Mutating a nanobody against a bacterial histidine kinase domain

The target was a bacterial protein containing the dimerisation and phosphoacceptor domain of a signal transduction histidine kinase. Its site comprised two helical stretches and the short loop between them, mixing hydrophobic and charged side chains.

Target sequence: MRPEPSGPAADGGERTMESREAVDERVRALEEVCREVRRLAHALNQPLTAVVGNAELLALDVEDPELAEGIERIVREARRMSDLVQELAETARRSGSDGVPSG

Starting nanobody, numbered sequentially along the chain: QVQLVESGGGLVQAGGSLRLSCAASGYTESITVVGWYRQAPGKERELVAGIIFDGDPLYYADSVKGRFTISRDNAKNTVYLQMNSLKPEDTAVYYCAAKGDEPGSLAYWGQGTQVTVSS

Modelled complex:
């Protein structure tokens, strides 16, 4: 039995004519991504705060200078991560508010 | 500079309760964490509980979980340790300590307050 003929896909003119709906879908998708990035950035602040806080609690009673230095490195890197998370949230905020492409 | 003053220690029977206070003064806006430590004679000092200064509790030692609660009064720059169901093993000098927000900054320590739990 011969396979059934497959018709051509929808005409290319409809893809061009549907660009407004495609733009709307892309704007909605961008806004969703930006919203999710901001949500995750805020959620990451909790564990980073806990990491810094617990490391600083440990450092309170440390007399060994090698251990104290290691704890300081952990705190420094966790604070760096917190800064990067803040940058992510700000980037997502700017991108979401400017998410409608011009032209 | 930060100064810490503990109060609330004393003699109490087993099963009783005490509330320790750690009053902070000076540049308290720099404080990030506060811990309560204890040291019994002949033993190493141990962390009992810790809290983010303007936030939530971070840590309780297993030996005090469910019996001790660390908290802060938002209005007073004071951290409390509520100690319930006290045991003779809780007998120690209790210290509060605070860490500033500068890397490598020294910890600030209070003078200590004696807690004695009689059987």
């Amino acid at each position: 039995m011969r396979p059934e003929p497959s018709g051509p896909a929808a005409d290319g003119g409809e893809r061009t004519m549907e660009s407004r709906e495609a733009v709307d879908e892309r704007v909605r998708a961008l806004e969703e991504v930006c919203r999710e990035v901001r949500r995750l950035a805020h959620a990451l602040n909790q564990p980073l705060t806990a990491v810094v806080g617990n490391a600083e609690l440990l450092a309170l009673d440390v007399e060994d200078p090698e251990l104290a230095e290691g704890i300081e490195r952990i705190v420094r890197e966790a604070r760096r991560m917190s800064d990067l998370v803040q940058e992510l949230a700000e980037t997502a905020r700017r991108s979401g508010s400017d998410g409608v492409p011009s032209g | 500079q930060v100064q810490l003053v503990e109060s609330g220690g004393g003699l109490v029977q087993a099963g009783g309760s005490l509330r320790l206070s750690c009053a902070a003064s000076g540049y308290t806006e720099s404080i990030t964490v506060v811990g309560w430590y204890r040291q019994a004679p002949g033993k190493e000092r141990e962390l009992v509980a810790g809290i983010i200064f303007d936030g939530d509790p971070l840590y309780y030692a297993d030996s005090v979980k469910g019996r001790f609660t660390i908290s802060r009064d938002n209005a007073k720059n004071t951290v409390y340790l509520q100690m319930n169901s006290l045991k003779p093993e809780d007998t120690a000098v209790y210290y509060c300590a605070a860490k500033g927000d500068e890397p490598g900054s020294l910890a600030y320590w209070g003078q200590g307050t004696q807690v004695t739990v009689s059987s």

At the outset, nanobody Val33 in CDR1, the first binding loop, lay against target Gly53, Glu56 and Leu57, while framework Arg45 formed a salt bridge with target Asp61. Each candidate carried two nanobody mutations and was compared with the parent sequence, the best design up to that point. All structures and changes in binding came from computation, not measurement.

The first candidate, G50S in CDR2 with A97G in CDR3, was predicted to diminish binding greatly. Nanobody Gly50 had grazed target Leu57, and Ala97 had rested on target Leu60. Crowding the first contact or removing the second may have been responsible, but the candidate had no reliable pose to inspect.

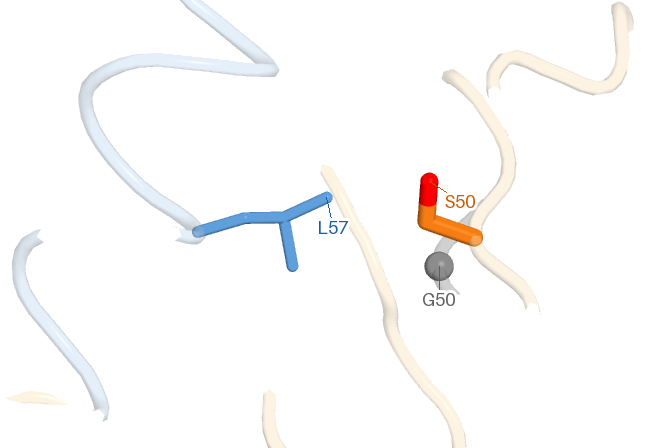
G50S near target Leu57, with the old side chain gray, the new one orange and target residues blue. Here and below, any dashes link polar atoms that lie close in one sampled model; the text goes by what most predictions agree on, which may be fewer bonds.

Y59V in CDR2 and K99R in CDR3 left predicted affinity about the same. Either residue at nanobody position 59 only brushed target Asn54 and Leu57. Arginine at 99 kept lysine's contact with target Leu60 but traded packing on Glu56 for a salt bridge with Glu72, while framework Trp109 lost target Asp61. The parent sequence was retained.

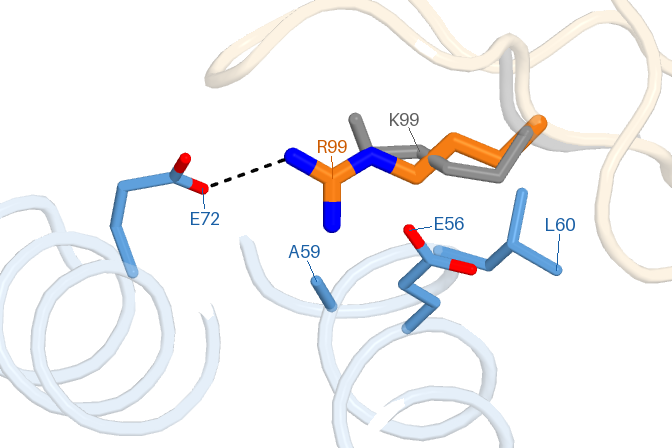
K99R with target Glu56, Ala59, Leu60 and Glu72.

With G35A in CDR1 and I52V in CDR2, predicted affinity was essentially unchanged. Alanine, like glycine, scarcely reached target Leu57 and Leu60, and valine replaced isoleucine against target Thr49. Framework Tyr37 lost its hydrogen bond to the target Leu57 backbone. This pair was not kept.

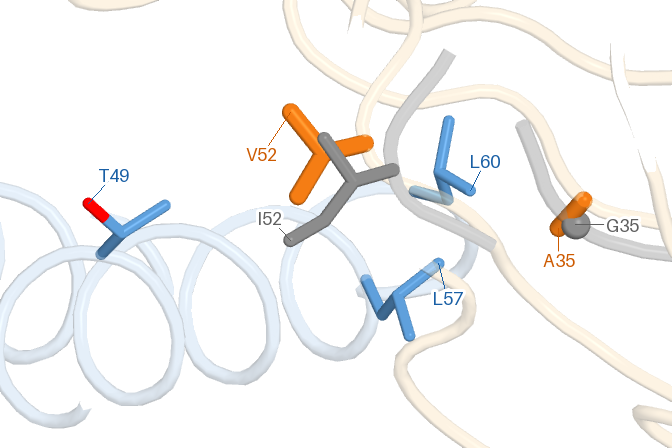
G35A and I52V with target Thr49, Leu57 and Leu60.

Pairing I52V with P57M, also in CDR2, was predicted to boost binding. The pose shifted, and nanobody residue 52 moved from target Thr49 to Gly53 and Leu57. Methionine covered the same two residues, whereas proline had made no lasting contact. Nanobody Val33, Tyr59 and Lys99 gained packing, although Val33 and Leu58 left target Gly53 and the Tyr37 hydrogen bond disappeared. Since glycine leaves a helix surface open, hydrophobic side chains could plausibly settle there beside the leucine. This candidate became the parent sequence.

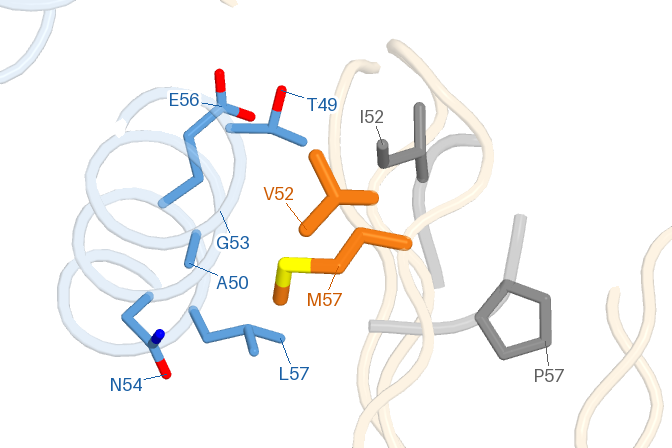
I52V and P57M, with the old binder laid onto the new pose, near target Gly53 and Leu57.

Predicted affinity was higher with D54Y and D56G in CDR2, and both were carried forward. Nanobody Asp54 had formed a salt bridge with target Arg79. Tyrosine instead packed against that arginine and target Val52, and hydrogen-bonded to target Ser82. A broad ring may have suited this partly hydrophobic patch better than a small charged group. Nanobody position 56 made no consistent contact either way, although glycine could have affected the loop's shape.

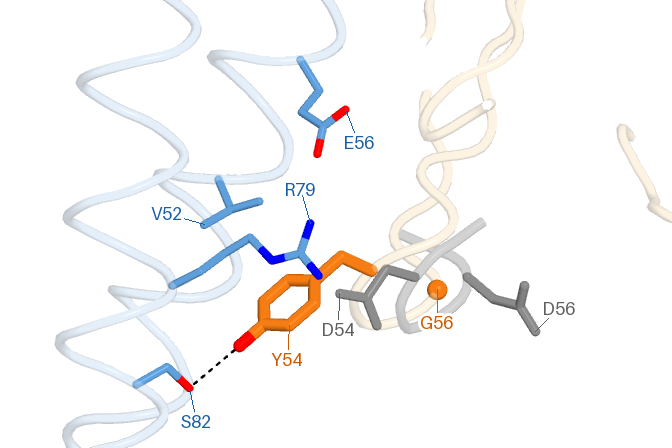
D54Y and D56G with target Val52, Glu56, Arg79 and Ser82.

V52L with Y54R was predicted to diminish binding. Leucine kept valine's contacts with target Gly53 and Glu56 but lost Leu57, as did nanobody Val33 and Met57. Arginine gave up tyrosine's contacts with target Val52 and Ser82 and lay against target Arg79, where the two positive charges probably repelled each other.

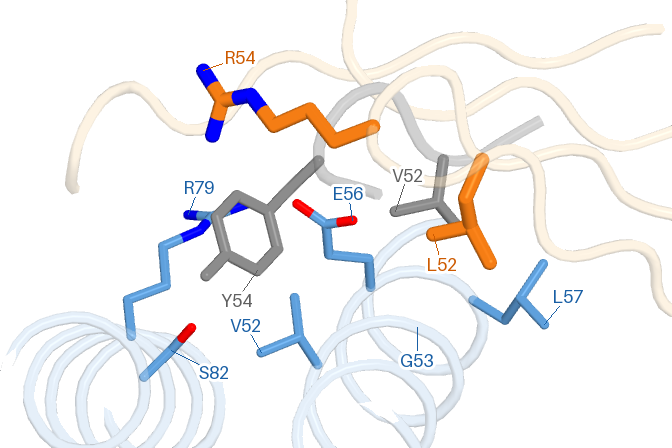
V52L and Y54R with target Val52, Gly53, Leu57 and Arg79.

Together, Y54W and the CDR3 mutation G104Y were predicted to boost binding. Tryptophan lacked tyrosine's hydrogen bond to target Ser82, but its larger ring spread across target Thr49, Val52, Arg79 and Ser82. At nanobody position 104, glycine had offered a backbone hydrogen bond to target Glu72; tyrosine made one to Glu69 and also packed on Pro65, Glu66 and Glu69. Either ring could have helped by burying more surface. Both entered the parent sequence.

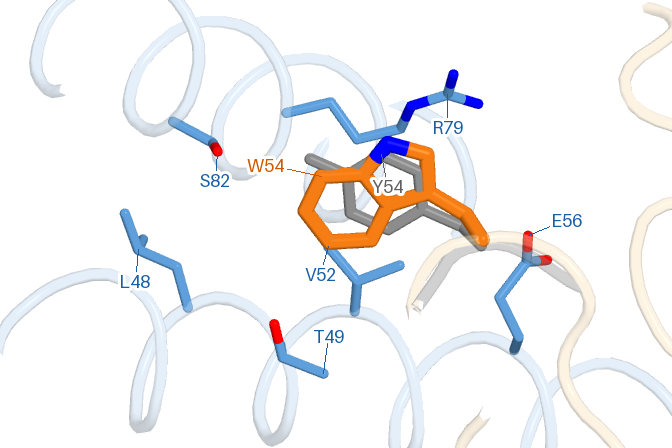
Y54W with target Thr49, Val52, Arg79 and Ser82.

For V33K with Y104N, predicted affinity was much lower. Lysine formed salt bridges with target Glu56 and Glu72 but lost valine's contact with Leu57. Asparagine kept the backbone hydrogen bond to target Glu69 without the ring's packing. The new salt bridges may not have repaid the cost of burying a charge beside target Leu60.

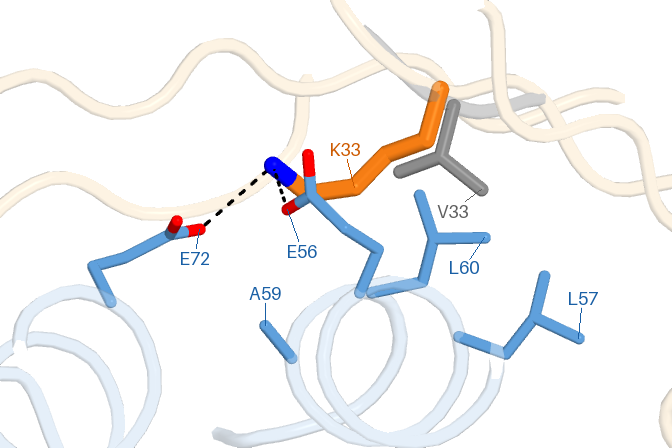
V33K with target Glu56, Leu57, Leu60 and Glu72.

E29S in CDR1 with Y104G made little difference to predicted affinity, so the parent sequence stood. Neither residue at nanobody position 29 held a contact. Glycine lost all of tyrosine's packing and restored the backbone hydrogen bond to target Glu72. The ring at 104 thus appeared dispensable, suggesting that Trp54 had mattered more in the earlier gain.

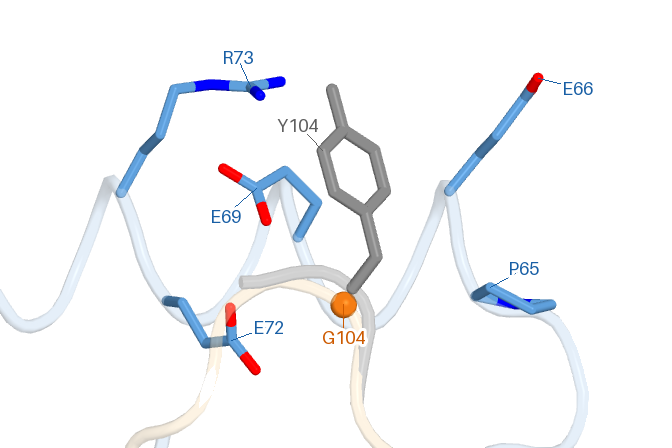
Y104G with target Pro65, Glu66, Glu69 and Glu72.

Combining T32V in CDR1 with Y104L lowered predicted affinity. Valine lacks threonine's hydroxyl and could not keep the hydrogen bond to target Glu56. Leucine only skimmed target Pro65 and Glu69, without tyrosine's backbone hydrogen bond. Because glycine had been tolerated at 104, the missing hydrogen bonds seemed a likelier cause than the missing ring.

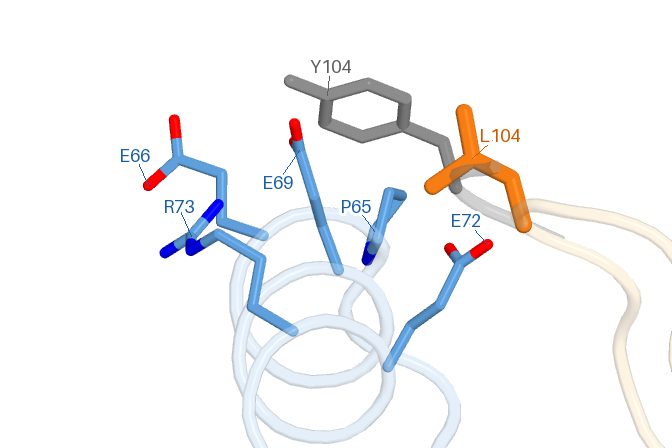
Y104L with target Pro65, Glu66 and Glu69.

The CDR3 pair A97R and P103L left predicted binding much as before and was not adopted. Where alanine now hardly touched target Leu60, arginine hydrogen-bonded to its backbone and formed a salt bridge with target Glu63. Leucine extended proline's slight contact with target Glu69 into packing on Glu69, Glu72, Arg73 and Arg76. Nanobody Lys99 also gained a salt bridge, but Arg45 lost its own and Val33 left target Leu57, so gains and losses may have cancelled.

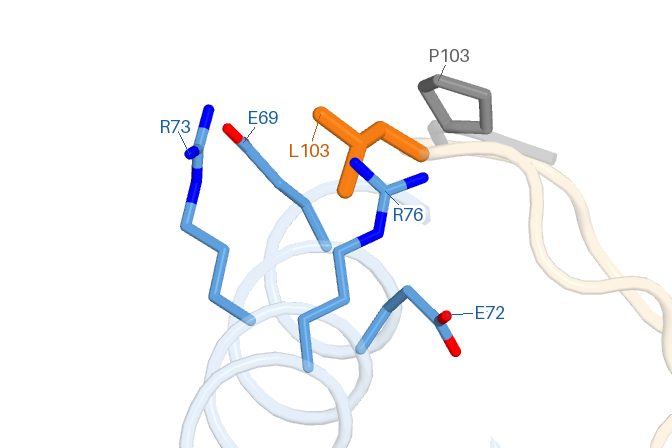
P103L with target Glu69, Glu72, Arg73 and Arg76.

V33M with Y104Q was predicted to diminish binding sharply. No dependable pose emerged, so new contacts could not be assigned. Nanobody Val33 had nestled against target Glu56, Leu57 and Leu60, and methionine, though also hydrophobic, may have been too long. Glutamine at 104 could also have contributed.

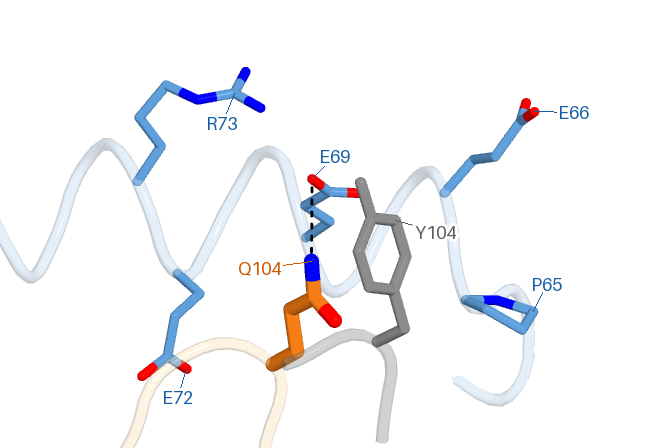
Y104Q with target Pro65, Glu66 and Glu69.

Predicted affinity was far lower for V33Y with K99L, and the pose was uncertain. An aromatic ring may have overfilled the space that valine occupied beside the target leucines, although replacing nanobody Lys99, which had packed on target Ala59, complicated the interpretation.

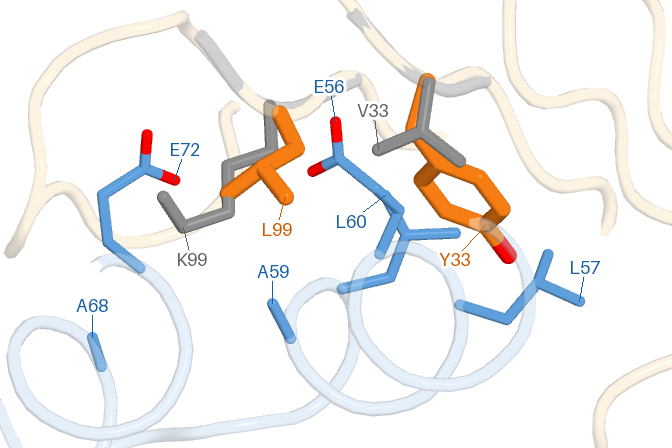
V33Y and K99L, laid onto the parent's pose, with target Glu56, Leu57, Ala59 and Leu60.

When V33Y was combined with D101Q in CDR3, predicted affinity was again much lower, with no trustworthy pose. Nanobody Asp101 had made only glancing contact with target Glu72. Suspicion therefore fell on position 33, where every replacement had been larger than valine and had accompanied a large predicted loss.

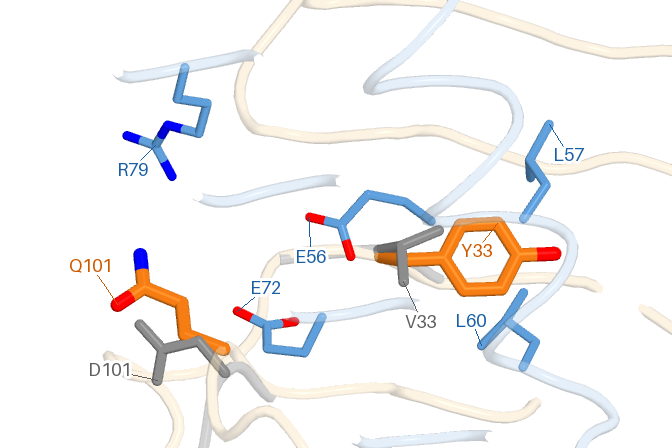
V33Y and D101Q, laid onto the parent's pose, with target Glu56, Leu57, Leu60 and Glu72.

W54R with Y104R was predicted to diminish binding. Arginine at 104 packed on target Pro65 and Glu69, forming a salt bridge with Glu69 and a backbone hydrogen bond to Glu72. At 54, however, arginine lost all of tryptophan's packing and again put a positive charge near target Arg79. Nanobody Thr32 and Val52 also lost target Glu56. These costs apparently outweighed the new salt bridge.

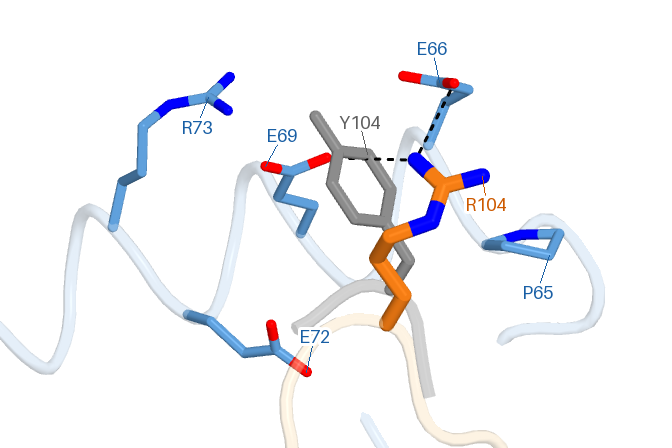
Y104R with target Pro65, Glu69 and Glu72.

V52A with Y104F produced no appreciable change in predicted affinity and was not kept. Phenylalanine reproduced tyrosine's contacts, suggesting that the hydroxyl was unnecessary. Of valine's partners, alanine retained target Gly53 but not Glu56 or Leu57, while nanobody Met57 exchanged target Leu57 for Ala50. The contacts did not explain why this reduced packing cost so little.

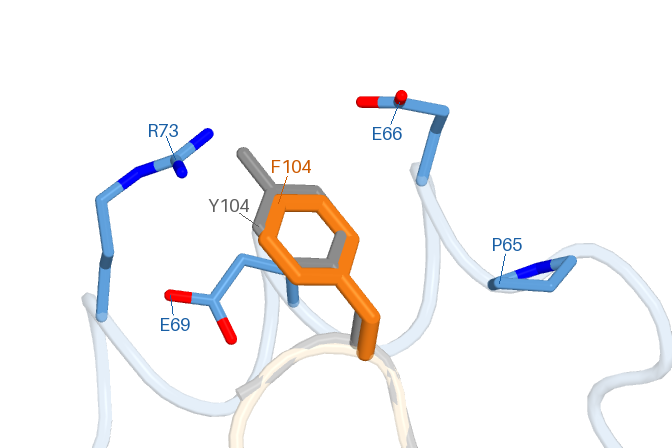
Y104F with target Pro65, Glu66 and Glu69.

The best design was thus the parent sequence established by Y54W and G104Y. It differed from the start by I52V, D54W, D56G, P57M and G104Y, and had a confidently modelled interface and much higher predicted affinity.

Final sequence: QVQLVESGGGLVQAGGSLRLSCAASGYTESITVVGWYRQAPGKERELVAGIVFWGGMLYYADSVKGRFTISRDNAKNTVYLQMNSLKPEDTAVYYCAAKGDEPYSLAYWGQGTQVTVSS

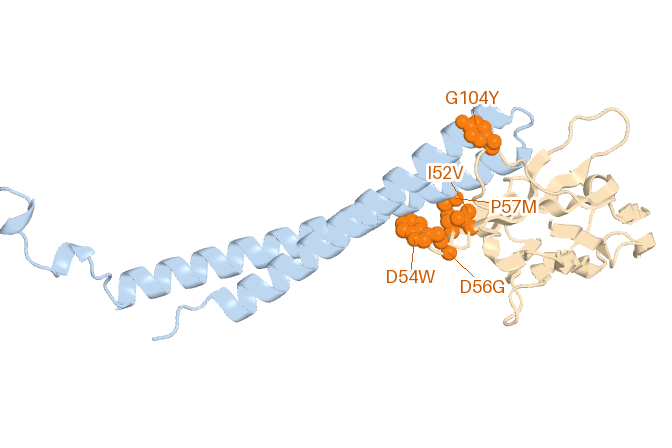
The final complex, with the target pale blue, the nanobody pale orange and side chains that differ from the start as orange spheres.

For this target, the predictions favored hydrophobic cover over Gly53, Leu57 and Leu60, supplied by a compact valine at nanobody position 33, a small side chain at 52 and methionine at 57, with Tyr37, Tyr59 and Ala107 alongside. They favored a large aromatic residue at nanobody position 54, facing target Val52 and Arg79, and a hydroxyl at 32 for target Glu56. The framework met target Asp61 through Tyr37, Arg45 and Trp109. Nanobody position 104 accepted tyrosine, phenylalanine or glycine, each with a backbone hydrogen bond to a target glutamate.

As far as paired mutations could show, the changes to avoid were larger side chains at nanobody position 33, a positive charge beside target Arg79, and the combination of G50S with A97G. New salt bridges to the target's glutamates never came with higher predicted affinity, whereas every predicted gain included added hydrophobic or aromatic packing.